# Side-chain preferences of a minibinder against a DUF192 protein

The target is a DUF192 domain-containing protein from Bacillales, possibly a single domain of it.

Target sequence: MQLVIRETREVVASEVKEAYTFAKRLKGLMFTGRLPEWTAIHLAPCTSVHTFFMKYAIDVVHMDDQSMVTGVETGLKPGKLGKKFRGTHSIVELPAGTAAKTTLVPGQILVFEKGEI

The site combines a helical segment and its flanking loops (Thr21 to Phe31) with an extended stretch (Pro45 to Phe53). The 65-residue binder meets it with three helices and a C-terminal tail.

Starting binder: GKMTPAEAFREFLPRIERVEAARPPSLSQEEKDRESFELLVRFFRENVGPESLAFVERFREPHFV

Computed backbone of the complex, before any changes:
């Protein structure tokens, strides 16, 4: 699975890890060495995140229940509470700097696709 | 208490993964999450101490890492 901005067709991540159980959402990226380039983790349901017990910074993309971006928080450092955005239903975590490499902004729709159209 | 929060998470995660793998498929996601959270609360109370429960409350709702 890859993650694509519908409006621009930009690939935000070429691989998406799914965290849809309590244990997977609780674990998240905790205690890991890094999140590989162009790899995302999708946490659902999820309304905010924190980075306690993480070793690296991440970009945090909030989405509503229709996968519209409600907010983007870049460069969230370890040991911090993430921001809250109204309407968030799920969250995608990306390697820090990924959002800056794309045109990702609130109001866009994110699509989860196989590596072909 | 007896463990740090980091140690408690390291011990708890594989245990809850086993519990979730054995759970009946008939439970709703909300019921599963509530049961898992209650186990997390009990684990921290017993192994870290009751003072940790204010921190643990952050995981009652879908607030995750």
């Amino acid at each position: 699975m890859q993650l694509v901005i519908r409006e621009t067709r930009e690939v935000v991540a070429s691989e998406v890890k799914e965290a849809y159980t309590f244990a997977k959402r609780l674990k998240g990226l905790m205690f890991t060495g890094r999140l590989p380039e162009w790899t995302a983790i999708h946490l659902a349901p999820c309304t905010s995140v924190h980075t306690f017990f993480m070793k690296y910074a991440i970009d945090v993309v909030h989405m509503d229940d229709q996968s519209m971006v409600t907010g983007v928080e870049t460069g969230l450092k370890p040991g911090k509470l993430g921001k809250k955005f109204r309407g968030t239903h799920s969250i995608v975590e990306l390697p820090a700097g990924t959002a800056a490499k794309t045109t990702l902004v609130p109001g866009q729709i994110l699509v989860f696709e196989k590596g072909e159209i | 208490g007896k463990m740090t929060p980091a140690e408690a998470f390291r011990e708890f995660l594989p245990r809850i993964e086993r519990v979730e793998a054995a759970r009946p498929p008939s439970l709703s996601q909300e019921e599963k999450d509530r049961e898992s959270f209650e186990l997390l609360v009990r684990f921290f109370r017993e192994n870290v101490g009751p003072e940790s429960l204010a921190f643990v409350e952050r995981f009652r709702e879908p607030h995750f890492v």

All structures and binding effects described here are inferred by computation, not observed. Every substitution is in the binder, and each variant is compared with the reference, the best design up to that point.

## The tail and the flanking helices

The first variant changes Ile16 to Tyr and His63 to Gln. Ile16 rests on target Ala23, and His63 hydrogen-bonds to target Thr47. The variant is predicted to bind far worse and is dropped. Tyr16 only grazes target Phe22 and Ala23, and Gln63 finds no steady partner, so either lost contact could be responsible.

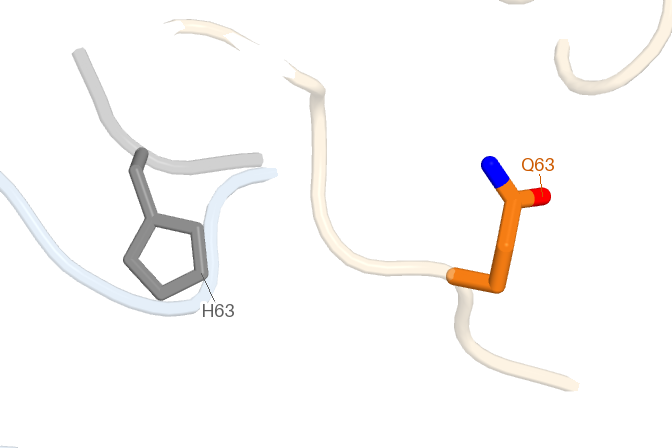
His63 to Gln, with no target residue near enough to draw; close-ups show old side chains in gray, new ones in orange and target residues in blue. Throughout, dashed lines are the polar contacts of just the one model drawn; the discussion ignores those that don't recur across predictions.

Next come Pro62 to Leu and Val65 to Tyr. Pro62 touches target Pro45 and pairs its backbone with Thr47, while Val65 skims target Val49 and His50. Predicted binding is about the same, and the reference stays. The pose shifts, placing Leu62 on target residues 48 to 50 and Tyr65 on Pro45. Binder Phe64 loses much of its packing, perhaps cancelling these gains.

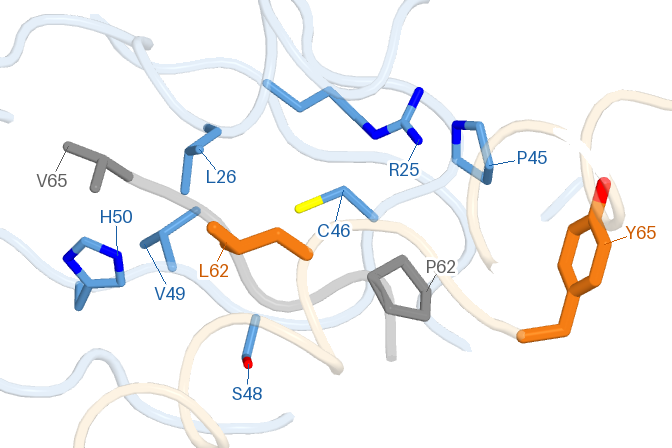
Pro62 to Leu and Val65 to Tyr, near target Pro45, Ser48, Val49 and His50.

Pro62 to Gly is then paired with Phe64 to Tyr, altering a ring that lies on target Phe22, Arg25, Leu26 and Cys46. By the model, binding is about as likely as before, and neither is kept. Gly62 hydrogen-bonds to target Thr47 through its backbone. Tyr64 gives up Leu26 but adds a backbone bond to target His50, apparently an even trade.

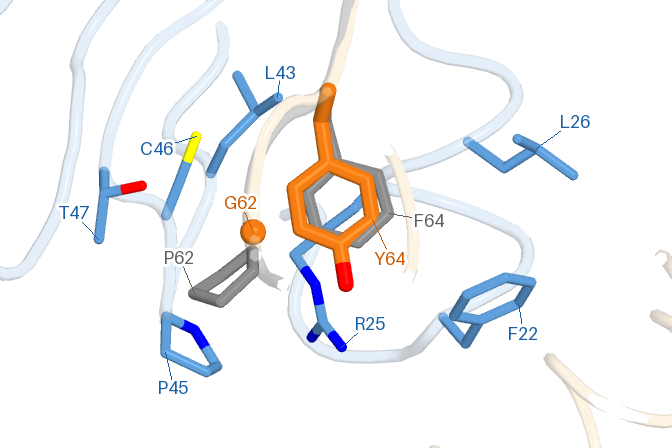
Phe64 to Tyr and Pro62 to Gly, near target Phe22, Arg25, Cys46 and Thr47.

Another variant combines Pro62 to Glu with Ser36 to Arg, at a helix 2 position against target Phe22. It is much less likely to bind, by the model, and is discarded. No reliable pose emerges, so contacts cannot explain the result.

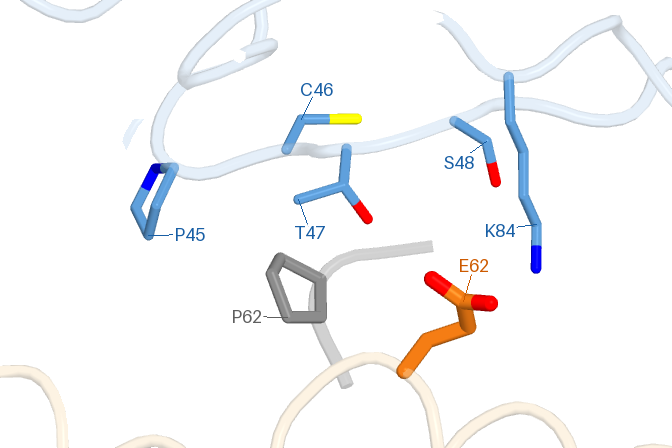
Pro62 to Glu, laid onto the earlier pose beside target Pro45, Thr47 and Lys84.

Phe59 to Tyr, tested with Val65 to Gln, changes a helix 3 ring lying on target Leu26 and His50. The pair is expected to help and becomes the reference. Tyr59 keeps both contacts, reaches target Phe22 and hydrogen-bonds to His50, while Gln65 has no steady partner. The added hydroxyl is a plausible cause, though it is not tested alone.

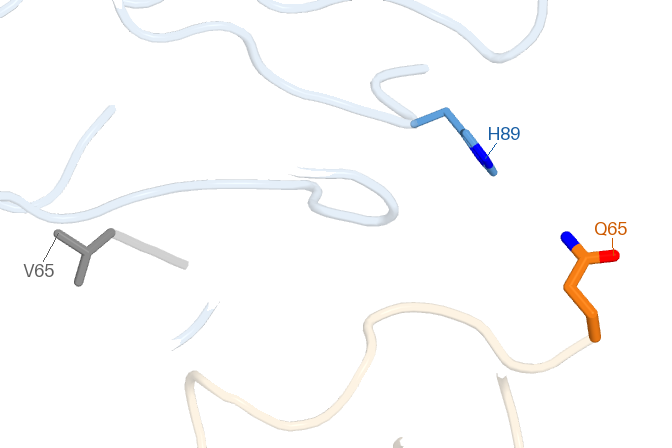
Val65 to Gln, near target His89.

Pro62 to Gly returns with Phe37 to His. Pro62 now rests on target Thr47, and Phe37 on target Phe22. No clear effect on binding is predicted, so the reference stands. His37 still meets Phe22, and Gly62 pairs its backbone with target Thr47 and Ser48. A more polar ring at 37 may offset those bonds, or both changes may be neutral.

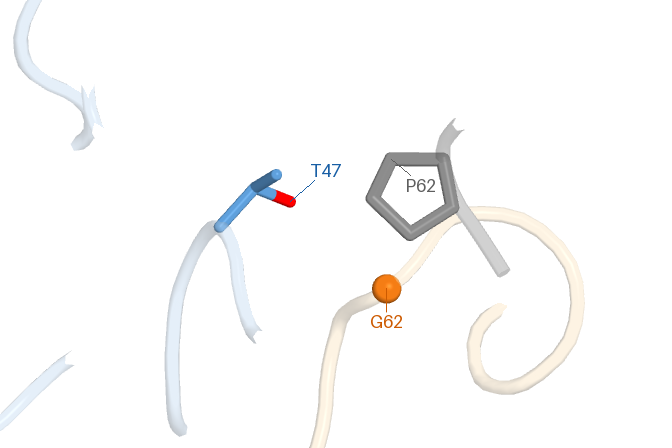
Pro62 to Gly, beside target Thr47.

Glu20 to Lys accompanies Glu61 to Pro. Glu20 hydrogen-bonds to target Thr21 and the backbone of Ala23, whereas Glu61 has no steady contact. The combination is expected to hurt badly and is rejected. The pose shifts, Lys20 hardly reaches its partners, and Pro61 lands on target Phe22. A carboxylate probably suits the start of the target helix, where backbone NH groups are exposed, although proline may also distort binder helix 3.

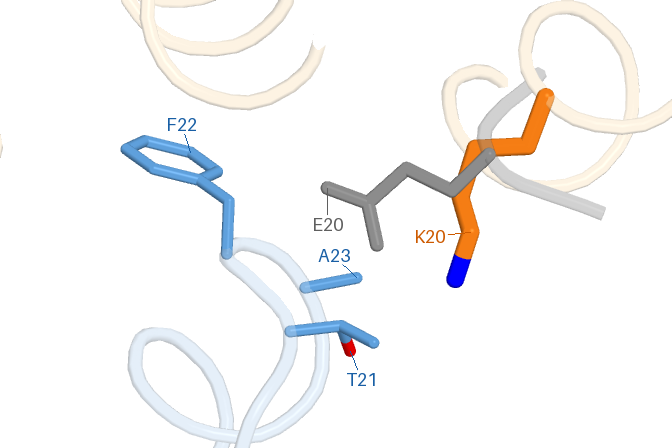
Glu20 to Lys, near target Thr21, Phe22 and Ala23.

Pro62 to Gly is next combined with His63 to Val, the histidine having no steady contact in this reference. This variant is predicted to bind better, and both substitutions are carried forward. Gly62 again bonds to target Thr47 and Ser48, and Val63 covers target Val49 and His50. Since Gly62 brings no net gain in its earlier pairings, valine, which favors an extended backbone, probably contributes.

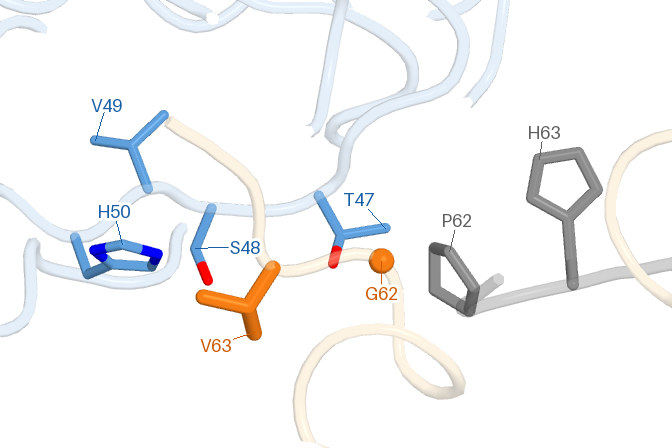
Pro62 to Gly and His63 to Val, along target Thr47 to His50.

## The helical face

Glu20 to Phe is tested with Asp33 to Asn. Besides the Glu20 hydrogen bonds, this involves Asp33, which touches target Phe22 and forms a salt bridge with Arg25. Predicted binding is far worse, and the reference is retained. Phe20 has no steady contact and Asn33 only brushes its partners. Losing the acidic anchors is the likely cause, though their shares cannot be separated.

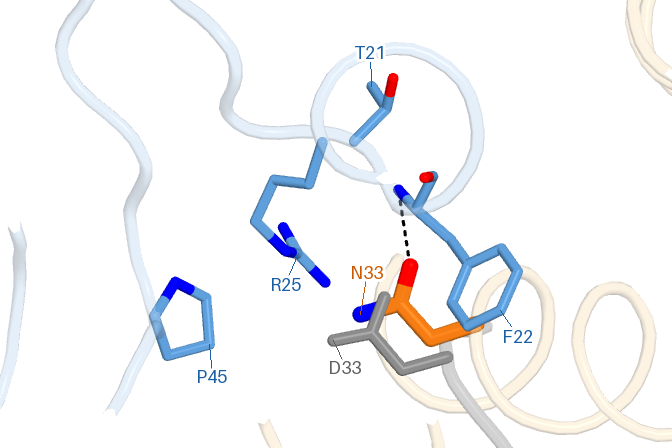
Asp33 to Asn, near target Phe22 and Arg25.

Ile16 to Leu comes with Arg58 to Leu; the old residues touch target Ala23 and Leu81, respectively. The model makes this variant more likely to bind, and it becomes the reference. Leu16 stays on Ala23, and Leu58 only skims the target, so the contacts offer no explanation. Leucine's preference for helices might matter at position 16.

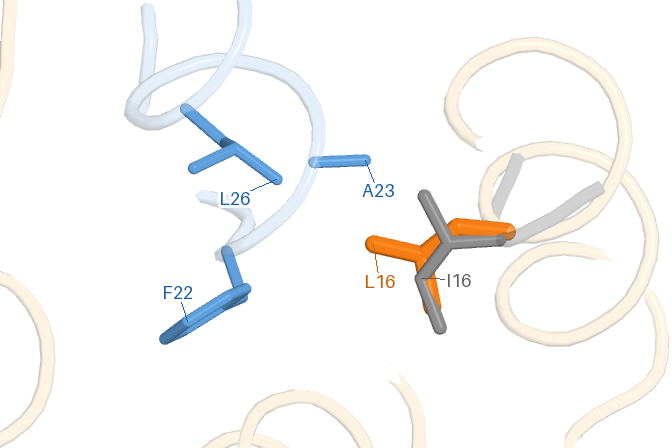
Ile16 to Leu, near target Phe22, Ala23 and Leu26.

At the N-terminus, Lys2 to Arg alters a residue with no steady contact, and Pro5 to Leu one resting on target Phe53. Predicted binding is essentially unchanged, and neither is adopted. Arg2 remains free and Leu5 still meets Phe53, suggesting a tolerant edge.

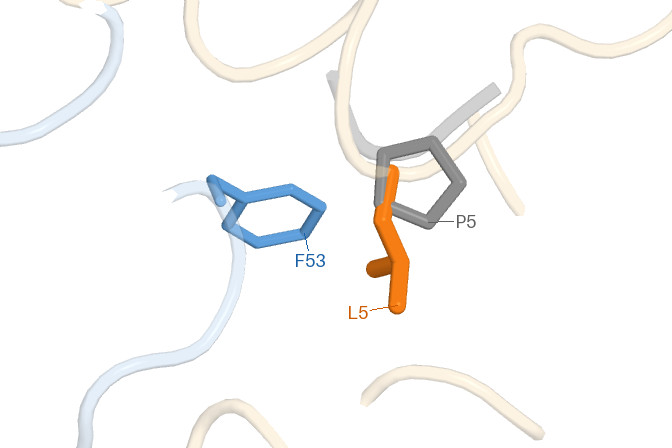
Pro5 to Leu, against target Phe53.

## The surface around target Leu26 and His50

Tyr59 to Ile and Phe64 to Gln remove two rings. Tyr59 bridges target Leu26 and His50, and Phe64 lies on target Phe22, Arg25 and Cys46 while pairing its backbone with Ser48 and His50. The variant is much less likely to bind, by the model, and is set aside. Ile59 touches target His50 and Phe52 without the hydrogen bond, and Gln64 makes only a backbone bond to Thr47. Neither seems able to replace a broad aromatic face.

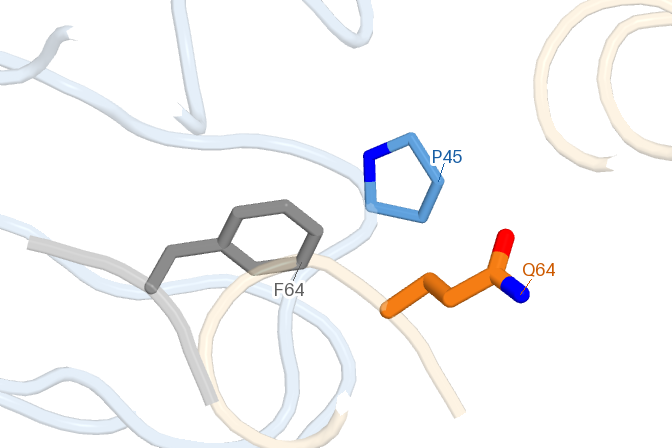
Phe64 to Gln, near target Pro45.

Tyr59 to Asp follows, with Glu61 to Arg at a position whose backbone now bonds to target Thr47. A large loss of binding is predicted, and the reference holds. Arg61 preserves that bond, but Asp59 scarcely reaches target Phe22, Leu26 or His50. A short, charged side chain probably suits this largely nonpolar surface poorly.

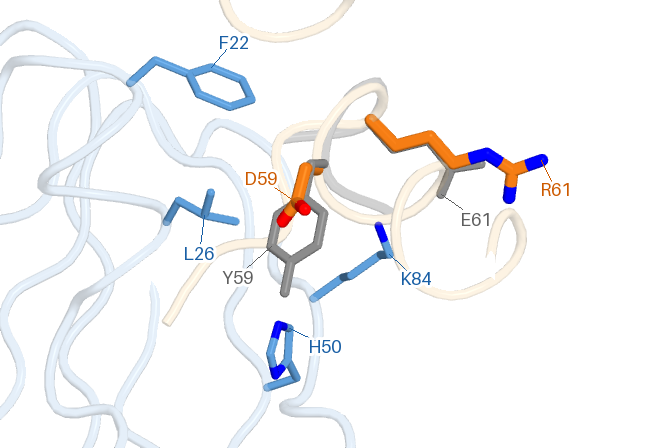
Tyr59 to Asp and Glu61 to Arg, near target Phe22, Leu26, His50 and Lys84.

## The hydrophobic patch and its rim

Ala6 to Met is paired with Ser36 to Glu. Ala6 touches target Phe31 and Phe53, and Ser36 target Phe22. Together they are expected neither to help nor to hurt, and are not kept. Glu36 remains on Phe22. Met6 adds target Met30 while binder Phe9 loses Phe31, so packing may simply be redistributed.

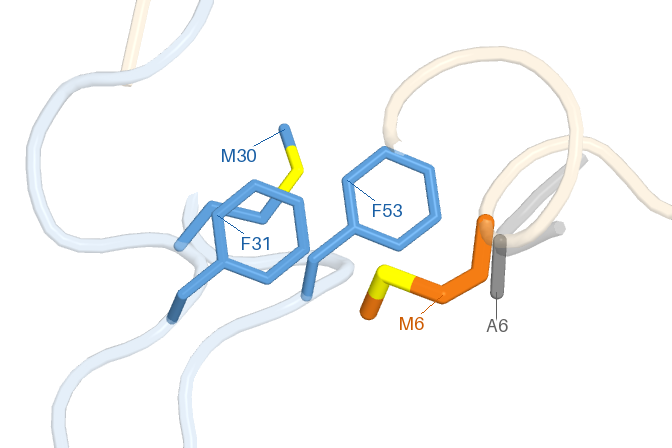
Ala6 to Met, near target Met30, Phe31 and Phe53.

Leu13 to Ile is tried with Glu17 to Tyr. Leu13 lies on target Leu26 and Lys27, and Glu17 forms a salt bridge with that lysine. The model predicts similar binding, leaving the reference in place. Ile13 keeps both contacts, and Tyr17 settles on target Ala23 and Lys24, perhaps compensating for the lost charge pair.

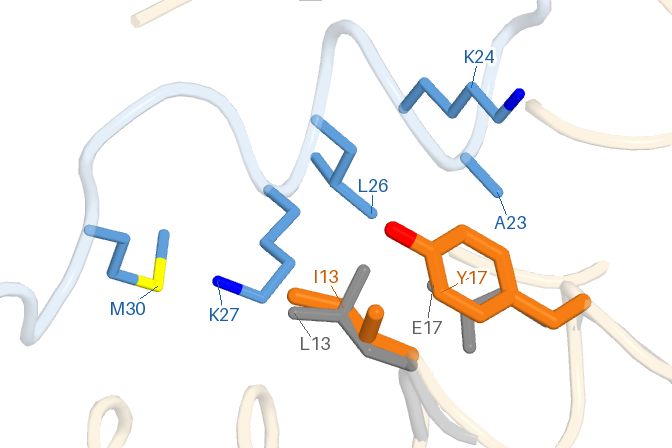
Leu13 to Ile and Glu17 to Tyr, near target Ala23, Lys24, Leu26 and Lys27.

Leu13 to Ile recurs with Leu40 to Ala, at a position covering target Phe22 and Leu26. This pair is predicted to bind worse and is dropped. Ala40 barely reaches Phe22, and Ile13 loses Leu26. As Ile13 is tolerated in the preceding variant, a gap left by alanine is the likelier cause.

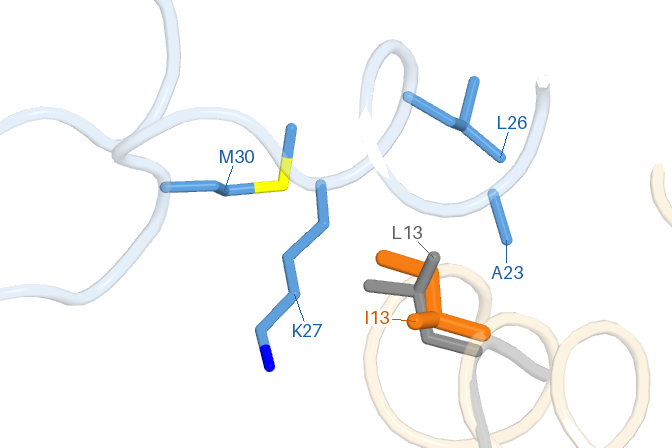
Leu13 to Ile, near target Leu26 and Lys27.

Phe9 to Thr comes with Phe12 to Tyr. Phe9 spans target Leu26, Met30, Phe31 and Phe53, and Phe12 also touches Leu26. These substitutions are expected to hurt and are not retained. Thr9 loses both target rings and Tyr12 has no steady contact, which probably leaves the patch poorly covered.

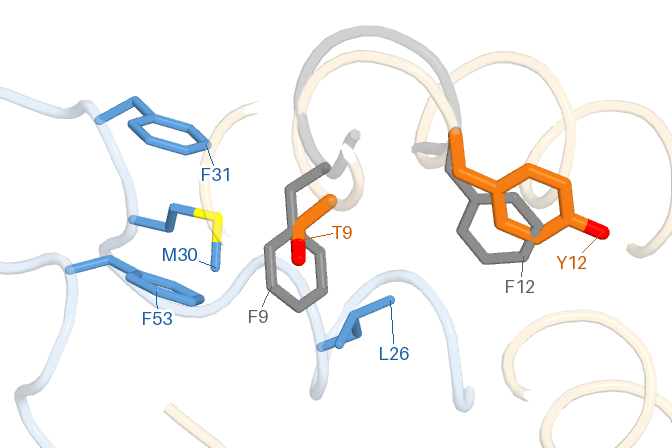
Phe9 to Thr and Phe12 to Tyr, near target Leu26, Met30, Phe31 and Phe53.

Gln29 to Asn and Val63 to Ile are conservative substitutions. Gln29 grazes target Tyr20 and Arg25, while Val63 lies along target Ser48 to His50. Predicted binding stays level, and the reference is unchanged. Asn29 has no steady contact, and Ile63 adds target Leu81, suggesting that either branched residue fits at 63.

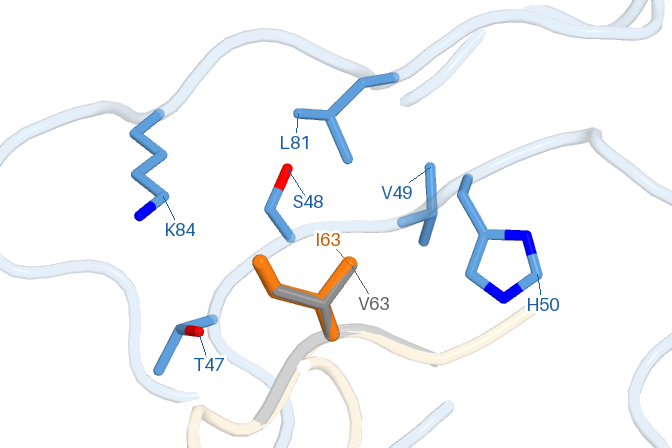
Val63 to Ile, near target Ser48, Val49, His50 and Leu81.

## What the predictions favor

The best design carries Ile16 to Leu, Arg58 to Leu, Phe59 to Tyr, Pro62 to Gly, His63 to Val and Val65 to Gln. It is predicted to bind far better than the starting binder, with a confidently modelled interface.

Final binder: GKMTPAEAFREFLPRLERVEAARPPSLSQEEKDRESFELLVRFFRENVGPESLAFVELYREGVFQ

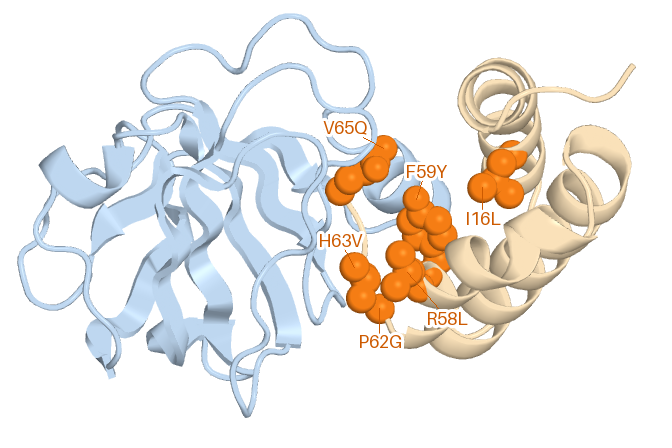
The final complex, with the target pale blue, the binder pale orange and substituted side chains as orange spheres.

The predictions favor large nonpolar side chains over target Phe22, Leu26, Met30, Phe31 and Phe53, supplied by binder Phe9, Phe12, Leu13 and Leu40. They favor aromatic rings at binder positions 59 and 64, with Tyr59 able to hydrogen-bond to target His50. Along target Thr47 to His50, the preferred tail offers backbone hydrogen bonds, with glycine at 62 and valine or isoleucine at 63. Acidic anchors complete the interface: binder Glu20 at the start of the target helix and Asp33 against target Arg25.

Binder positions 2, 5, 6, 17 and 29 appear more permissive. Because all substitutions are tested in pairs, individual effects remain inferences, but the predictions argue against removing the acidic anchors, shrinking residues 9 or 40, placing tyrosine at 16, or giving up the rings at 59 and 64.